The target is a Ppx/GppA phosphatase domain-containing protein from Burkholderiales.

Target sequence: MALQRPSTPKRRSLPAAARPDPRREMLRDGLRQTVDHLKQRRADLIDAGTIADYVALNWLEWHGGSLRLTIVGGNVCKQMAPAAPTS

Starting nanobody, numbered sequentially along the chain: QVQLQESGGGLVQAGGSLRLSCTVSGRTFSTAVMGWFRQAAGKGREFVAAMLWTLGTTYHTDSVKGRFTISKDSAKNTMYLQMNSLKPEDTAVYYCAHQNSAQSLTDEELYKNWGQGTQVTVSS

This is the structural model for those sequences.
């Protein structure tokens, strides 16, 4: 079987067997704001328990002593609807 | 309020070992990065090692890697710095410090709570 260039089709909906974890959903919903705080060097605005959970999910990581978004976390952000503009 | 108290400093010959302790009071352990810094006479304070308390992630500056180990005892609210193969260049006042920000483990300016320091002197 030749290697195929992966096509990552988005699932049409969550399968019935994949139950949403309310904590994981909350973390997913807050990830963009967390990334914005990191970009502004305002990690003091992020709850430490939340950071610990993001690192445990491999959505954030410590690199050279600094906290940053992983590729996995970046993909989570890309799967979310764009944030509404604020004015 | 977070309060920090170092202990375990002293005079030791080169090649020897010491273990520093940092006892923490207040509500720190669901939040924090804990770190060790040191300041030699006439020099600025420099980063030595840190850990993310809940995950146990640790970082050490290059000059102490393999010689110093940061660890904790959560039941005693205590962080340790095991210092082996000590050199005269390790002579300094050692401080423990705490921050609620997780932006960087090594950035001194993010650590808002500091102990009083404990002197470590390594003789030739």
């Amino acid at each position: 079987m030749a290697l195929q260039r992966p096509s990552t089709p988005k699932r049409r909906s969550l399968p019935a067997a994949a139950r949403p974890d309310p904590r994981r959903e909350m973390l997913r919903d807050g990830l963009r704001q967390t990334v914005d705080h990191l970009k502004q060097r305002r990690a003091d605005l992020i709850d430490a328990g939340t950071i610990a959970d993001y690192v445990a999910l491999n959505w954030l990581e410590w690199h050279g002593g600094s906290l940053r978004l992983t590729i996995v976390g970046g993909n989570v952000c890309k799967q979310m609807a764009p944030a509404a503009p604020t004015s | 309020q977070v309060q920090l108290q170092e202990s375990g400093g002293g005079l030791v010959q080169a090649g020897g070992s010491l273990r520093l302790s940092c006892t923490v009071s207040g509500r720190t352990f669901s939040t924090a990065v804990m770190g060790w810094f040191r300041q030699a006479a006439g020099k600025g304070r420099e980063f030595v090692a840190a850990m993310l308390w809940t995950l146990g992630t640790t970082y050490h500056t290059d000059s102490v890697k393999g010689r110093f180990t940061i660890s904790k005892d959560s039941a005693k609210n205590t962080m340790y710095l095991q210092m082996n193969s000590l050199k005269p260049e390790d002579t300094a006042v050692y401080y423990c410090a705490h921050q609620n920000s997780a932006q960087s483990l090594t950035d001194e300016e993010l650590y808002k709570n500091w102990g009083q320091g404990t002197q470590v002197t390594v003789s030739s």

All structures and effects on binding described here were computed by structure prediction, and none was measured.

## Design 1: S101G/Q103R

In the nanobody's CDR3, S101 lightly touched target A43 and D44, while Q103 hydrogen-bonded to the backbone of target L38, R42, A43 and L67. The design came out far behind the starting nanobody, its parent, with no reliable predicted placement. Arginine may have fitted poorly beside target R41 and R42, or glycine may have loosened the loop.

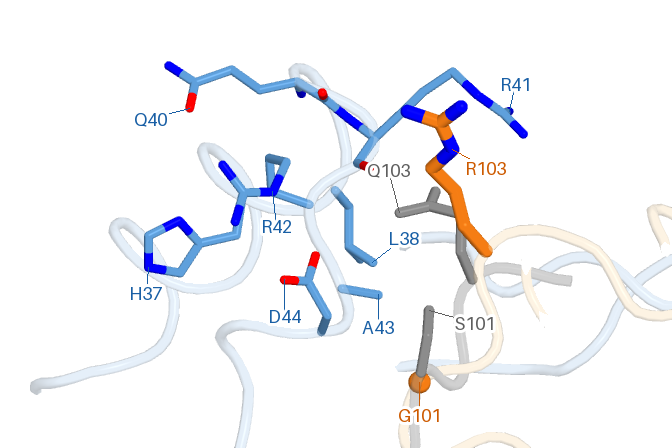
S101G/Q103R on the parent's pose near target L38 and R41 to D44, with old side chains gray, new ones orange and target residues blue. Here and below, any dashes link polar atoms that lie close in one sampled model; only those that persist from model to model count as bonds in the text.

## Design 2: L55W/Q103Y/T106I

L55 in CDR2 lay against target A52 and V55, Q103 made its backbone hydrogen bonds, and T106 grazed target G65. The prediction put this design far behind, and its pose was uncertain. Either aromatic ring could have crowded its site, and tyrosine probably could not reproduce the glutamine's bonds.

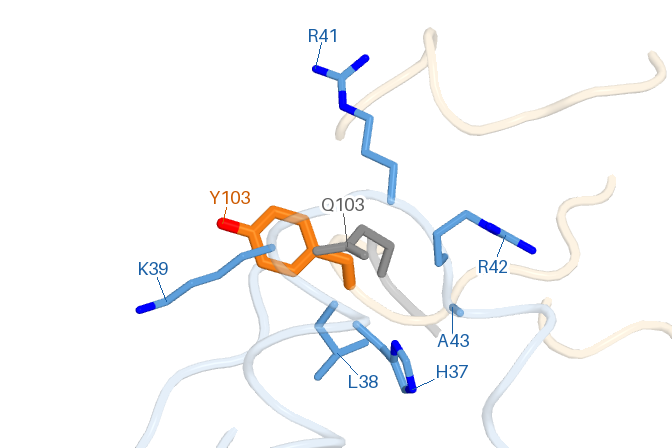
Q103Y near target H37, L38 and R41 to A43.

## Design 3: Y59R/S101D

Y59 in CDR2 covered target G64 and G65, and S101 sat at the edge of target A43 and D44. Well behind the parent, this design had no dependable predicted pose. Glycines expose flat backbone that plausibly suits a ring, and aspartate may have been repelled by target D44.

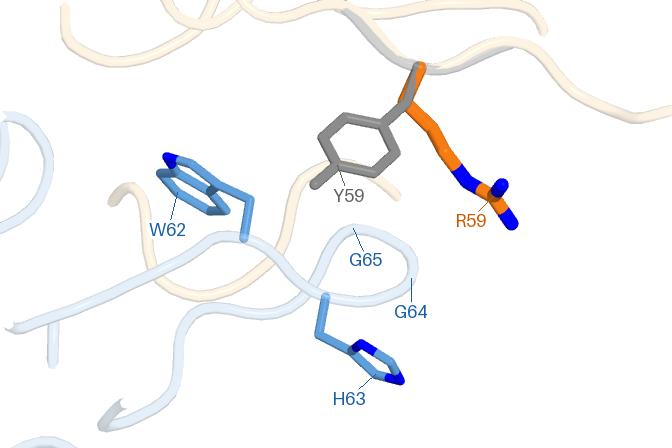
Y59R on the parent's pose near target W62, G64 and G65.

## Design 4: Q103V/L105P

Q103 reached the target backbone around L38 and A43. L105 rested on target W62 and shared a main-chain hydrogen bond with target G65. The pair fell far behind, and the model could not dock it convincingly. Valine has no polar side chain and proline no backbone NH, so both changes probably threatened hydrogen bonds.

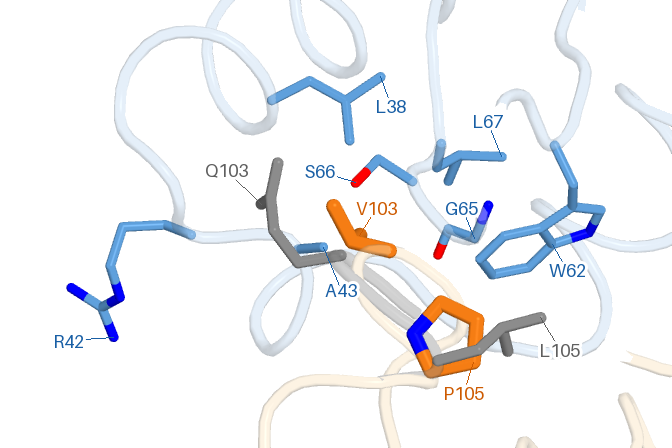
Q103V/L105P on the parent's pose near target L38, A43, W62 and G65.

## Design 5: M34L/S101N/Q103N

M34 in CDR1 had no regular target contact, S101 brushed target A43 and D44, and Q103 bonded to the target backbone. This design came out ahead in the prediction and became the parent.

N101 formed hydrogen bonds to the backbone of target R41 and A43. N103 kept the glutamine's bonds and added packing against target L38, although nanobody A102 loosened its contact with target W62. L34 stayed out of contact. The short amides seemed well matched to the exposed backbone, but no change was tested alone.

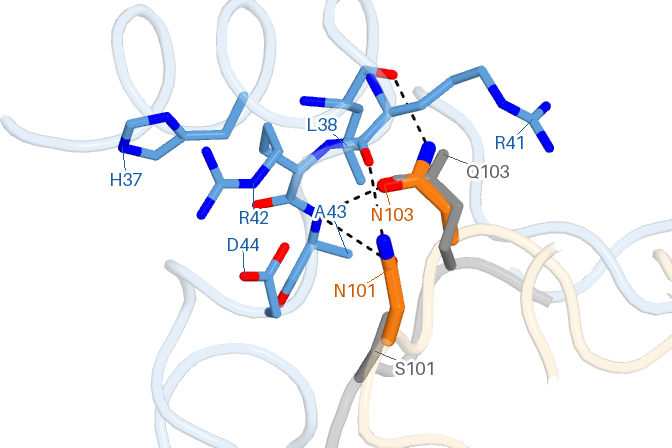
S101N/Q103N near target L38 and R41 to D44.

## Design 6: F29S/E108R

Neither F29 in CDR1 nor E108 in CDR3 touched the target consistently. The prediction placed the design ahead, and both changes were carried forward. The new residues made no lasting contact either, so the contacts did not explain the gain.

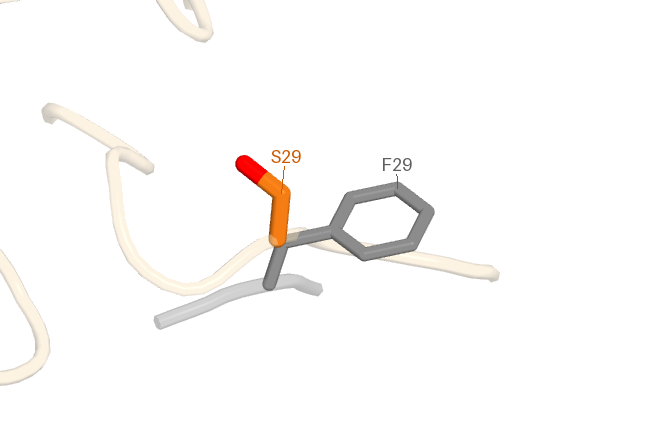
F29S, with no target residue close enough to be drawn.

## Design 7: N100K/L105I

N100 in CDR3 just reached target D44, and L105 lay against target W62 and G65. The result was far behind the parent, without a trustworthy predicted pose. Any attraction between lysine and target D44 was apparently insufficient, and isoleucine, which branches next to the backbone, may have disturbed the bond to target G65.

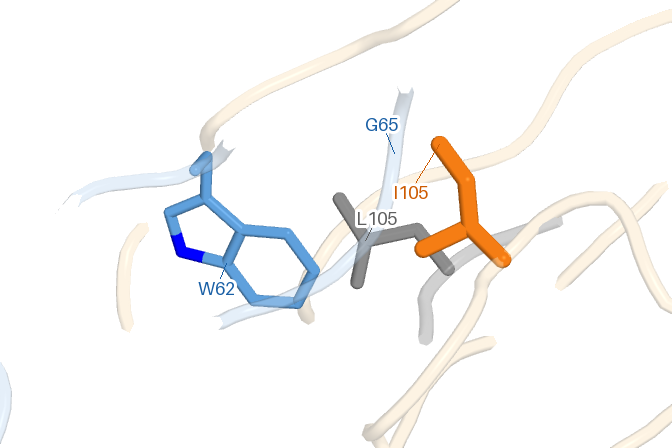
L105I near target W62 and G65.

## Design 8: T31R/N103Y

T31 in CDR1 contacted target D44, and N103 was hydrogen-bonded to the backbone of target L38, R42 and A43. The design trailed by a wide margin, and the model found no clear binding mode. As in design 2, tyrosine was probably too bulky for position 103, though arginine may also have contributed.

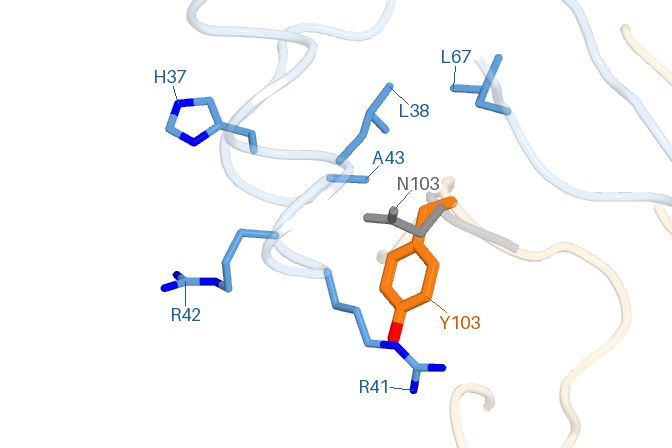
N103Y near target L38, R41 to A43 and L67.

## Design 9: N101S/S104T

N101 bonded to the backbone of target R41 and A43, while S104 skimmed target G65 and S66. Predicted binding fell far behind, and the placement became uncertain. Restoring serine presumably gave up the asparagine's bonds. Serine had supported a pose in the starting nanobody, however, so threonine's added branch may have mattered too.

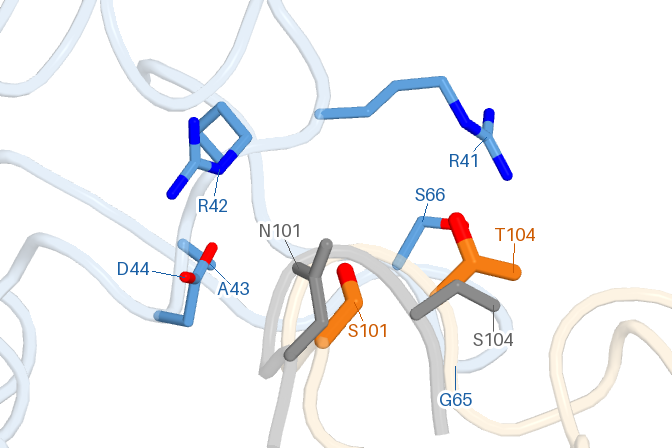
N101S/S104T near target R41, A43, G65 and S66.

## Design 10: L52N/A102W/L105Y

Nanobody L52 and L105 both leaned on target W62, and A102 lay loosely among target A43, D44, I51, W62 and L67. These changes left the design far behind, with no credible predicted complex. Tryptophan probably overfilled the alanine's space, while both leucines against target W62 gave way to more polar side chains.

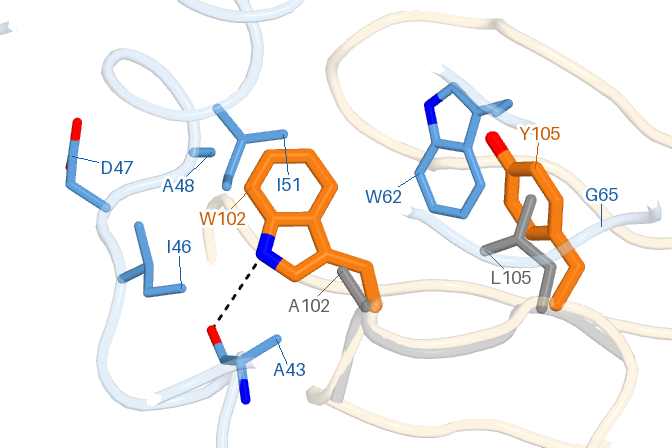
A102W/L105Y near target A43, I51, W62 and G65.

## Design 11: T57D/N101D

T57 in CDR2 touched target W62, and N101 bonded to the backbone of target R41 and A43. The prediction ranked the pair far behind and gave no firm pose. Aspartate's side chain cannot donate hydrogen bonds as asparagine's does, and a charge against the tryptophan ring was probably costly as well.

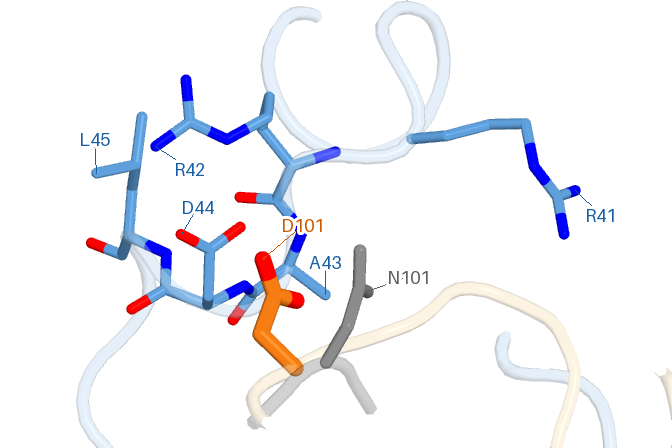
N101D on the parent's pose near target R41 to D44.

## Design 12: L105T/T106S/L110F

Within CDR3, L105 contacted target W62 and G65, T106 grazed target G64 and G65, and L110 rested against target R41. The design finished far behind, its predicted position unresolved. Threonine would cover less of the tryptophan than leucine did, although the other changes could share the blame.

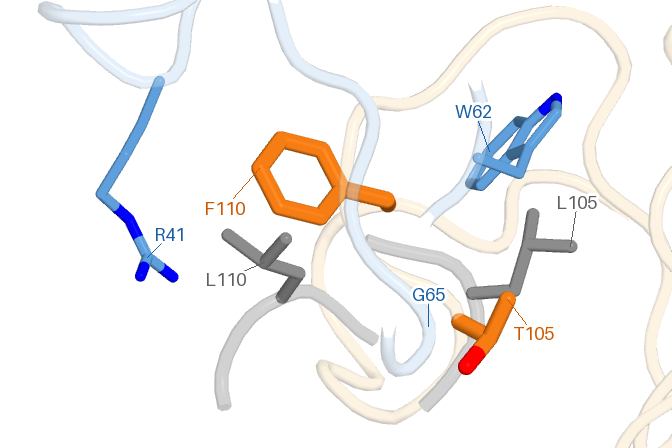
L105T/L110F near target R41, W62 and G65.

## Design 13: T57I/Y111F

T57 lay against target W62, whereas Y111 in CDR3 had no persistent target contact. This design moved ahead in the prediction and became the parent. I57 kept the contact with the tryptophan, and F111 remained out of contact. Replacing a hydroxyl with more hydrocarbon plausibly suited the aromatic ring, but an indirect effect of F111 could not be excluded.

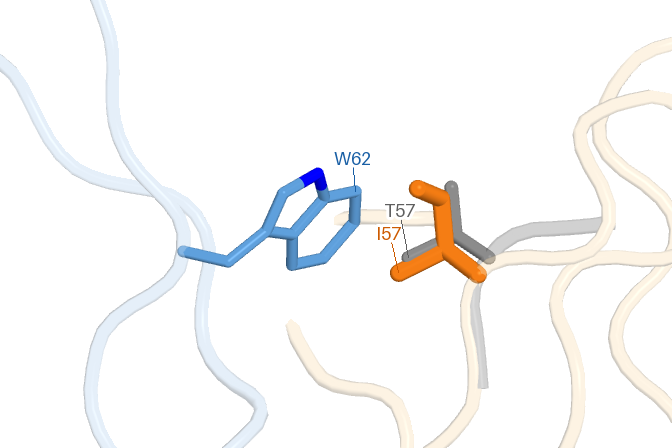
T57I beside target W62.

## Design 14: T31W/N101L

T31 only skirted target A43, D44 and I46 to A48, while N101 bonded to the backbone of target R41 and A43. In the prediction, the design came out far behind.

W31 spread across the same patch, reached target I51 and hydrogen-bonded to the backbone of target D44. L101 touched target A43 and W62, and nanobody A102 met target R41. However, the hydrogen bonds from position 101 disappeared, and the unchanged N103 lost its contact with target R41 and its bonds to target R42 and A43. The added packing apparently could not make up for this disrupted network.

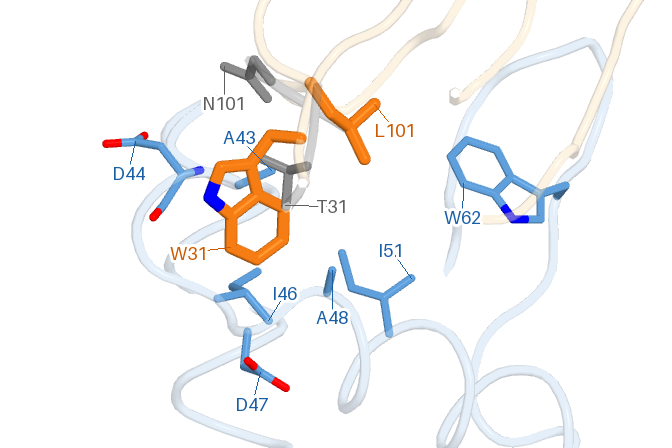
T31W/N101L near target A43, D44, A48, I51 and W62.

## Design 15: Y59R/L110F

Y59 lay over target G64 and G65, and L110 against target R41. The model put the design far behind and could not place it with confidence. Each change had already appeared in a design that trailed, suggesting that both original side chains fitted better, though neither change was isolated.

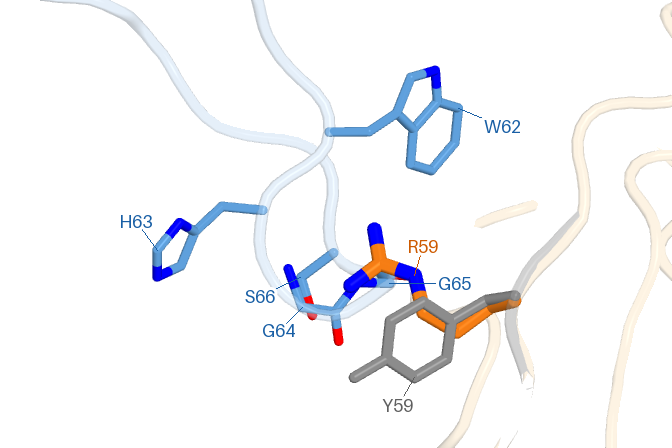
Y59R on the parent's pose near target W62, G64 and G65.

## Design 16: N101M/N103L

Between them, the two asparagines bonded to the backbone of target L38, R41 to A43 and L67. Their replacement came out far behind in the prediction. M101 touched target A43 and W62 and made a main-chain bond to target D44. L103 kept the contact with target L38 and the main-chain bond to target L67. The side-chain hydrogen bonds were gone, suggesting that this site needed polar groups as well as a steric fit.

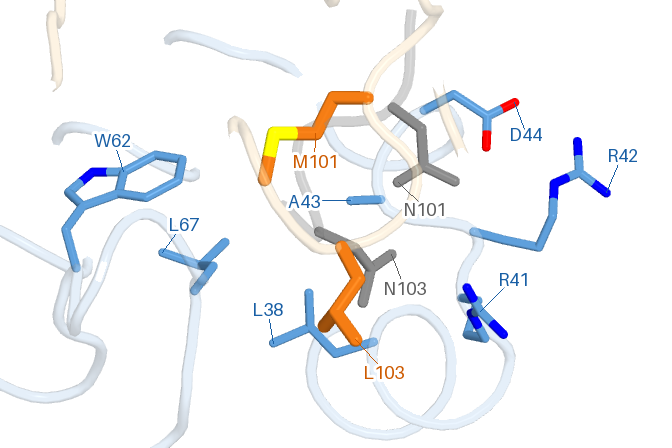
N101M/N103L near target L38, R41 to D44, W62 and L67.

## Design 17: L55I/D107G

L55 rested on target A48 and A52, and D107 in CDR3 formed a salt bridge with target R41. The prediction left this design far behind the parent. I55 kept the leucine's contacts and nanobody T31 gained one with target D44, but G107 no longer engaged the target. The lost salt bridge was the likelier cause, perhaps along with added loop flexibility.

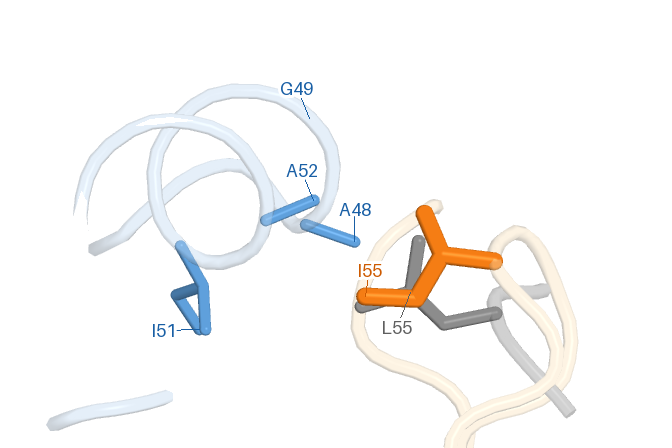
L55I near target A48, I51 and A52.

## What the predictions favored

Design 13 was the best overall, carrying F29S/M34L/T57I/S101N/Q103N/E108R/Y111F. It came out far ahead of the starting nanobody, with a confidently predicted interface.

Final sequence: QVQLQESGGGLVQAGGSLRLSCTVSGRTSSTAVLGWFRQAAGKGREFVAAMLWTLGITYHTDSVKGRFTISKDSAKNTMYLQMNSLKPEDTAVYYCAHQNNANSLTDRELFKNWGQGTQVTVSS

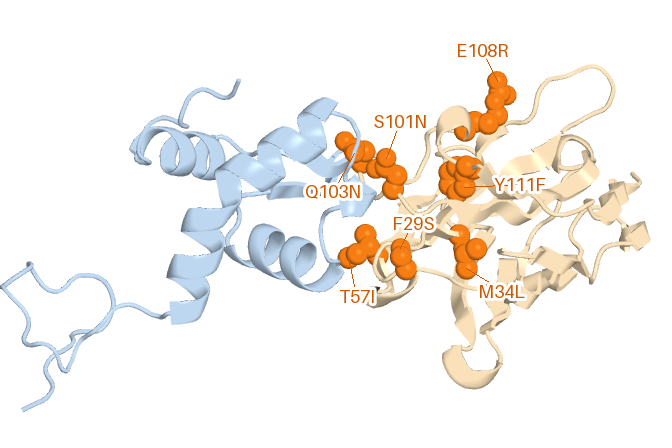
The final complex, with the target pale blue, the nanobody pale orange and side chains that differ from the start as orange spheres.

Because changes came in groups, the preferences at single positions remained inferences. The predictions favored short amides at nanobody positions 101 and 103, bonding to the target backbone at L38 and R41 to A43. Main-chain bonds from N103 to target L67 and from L105 to target G65 further anchored CDR3.

Around target W62, they favored the aliphatic nanobody residues L52, I57 and L105. Elsewhere on the nanobody, they retained L55 against target A48 and A52, the Y59 ring over target G64 and G65, and the acidic D107 with the nonpolar L110 at target R41.

The predictions argued against charged or hydrophobic side chains at 101 and 103, a bulky residue at 102, replacing the leucine at 105, and removing the charge at 107. Extra packing was not favored when it came at the cost of hydrogen bonds to the target backbone.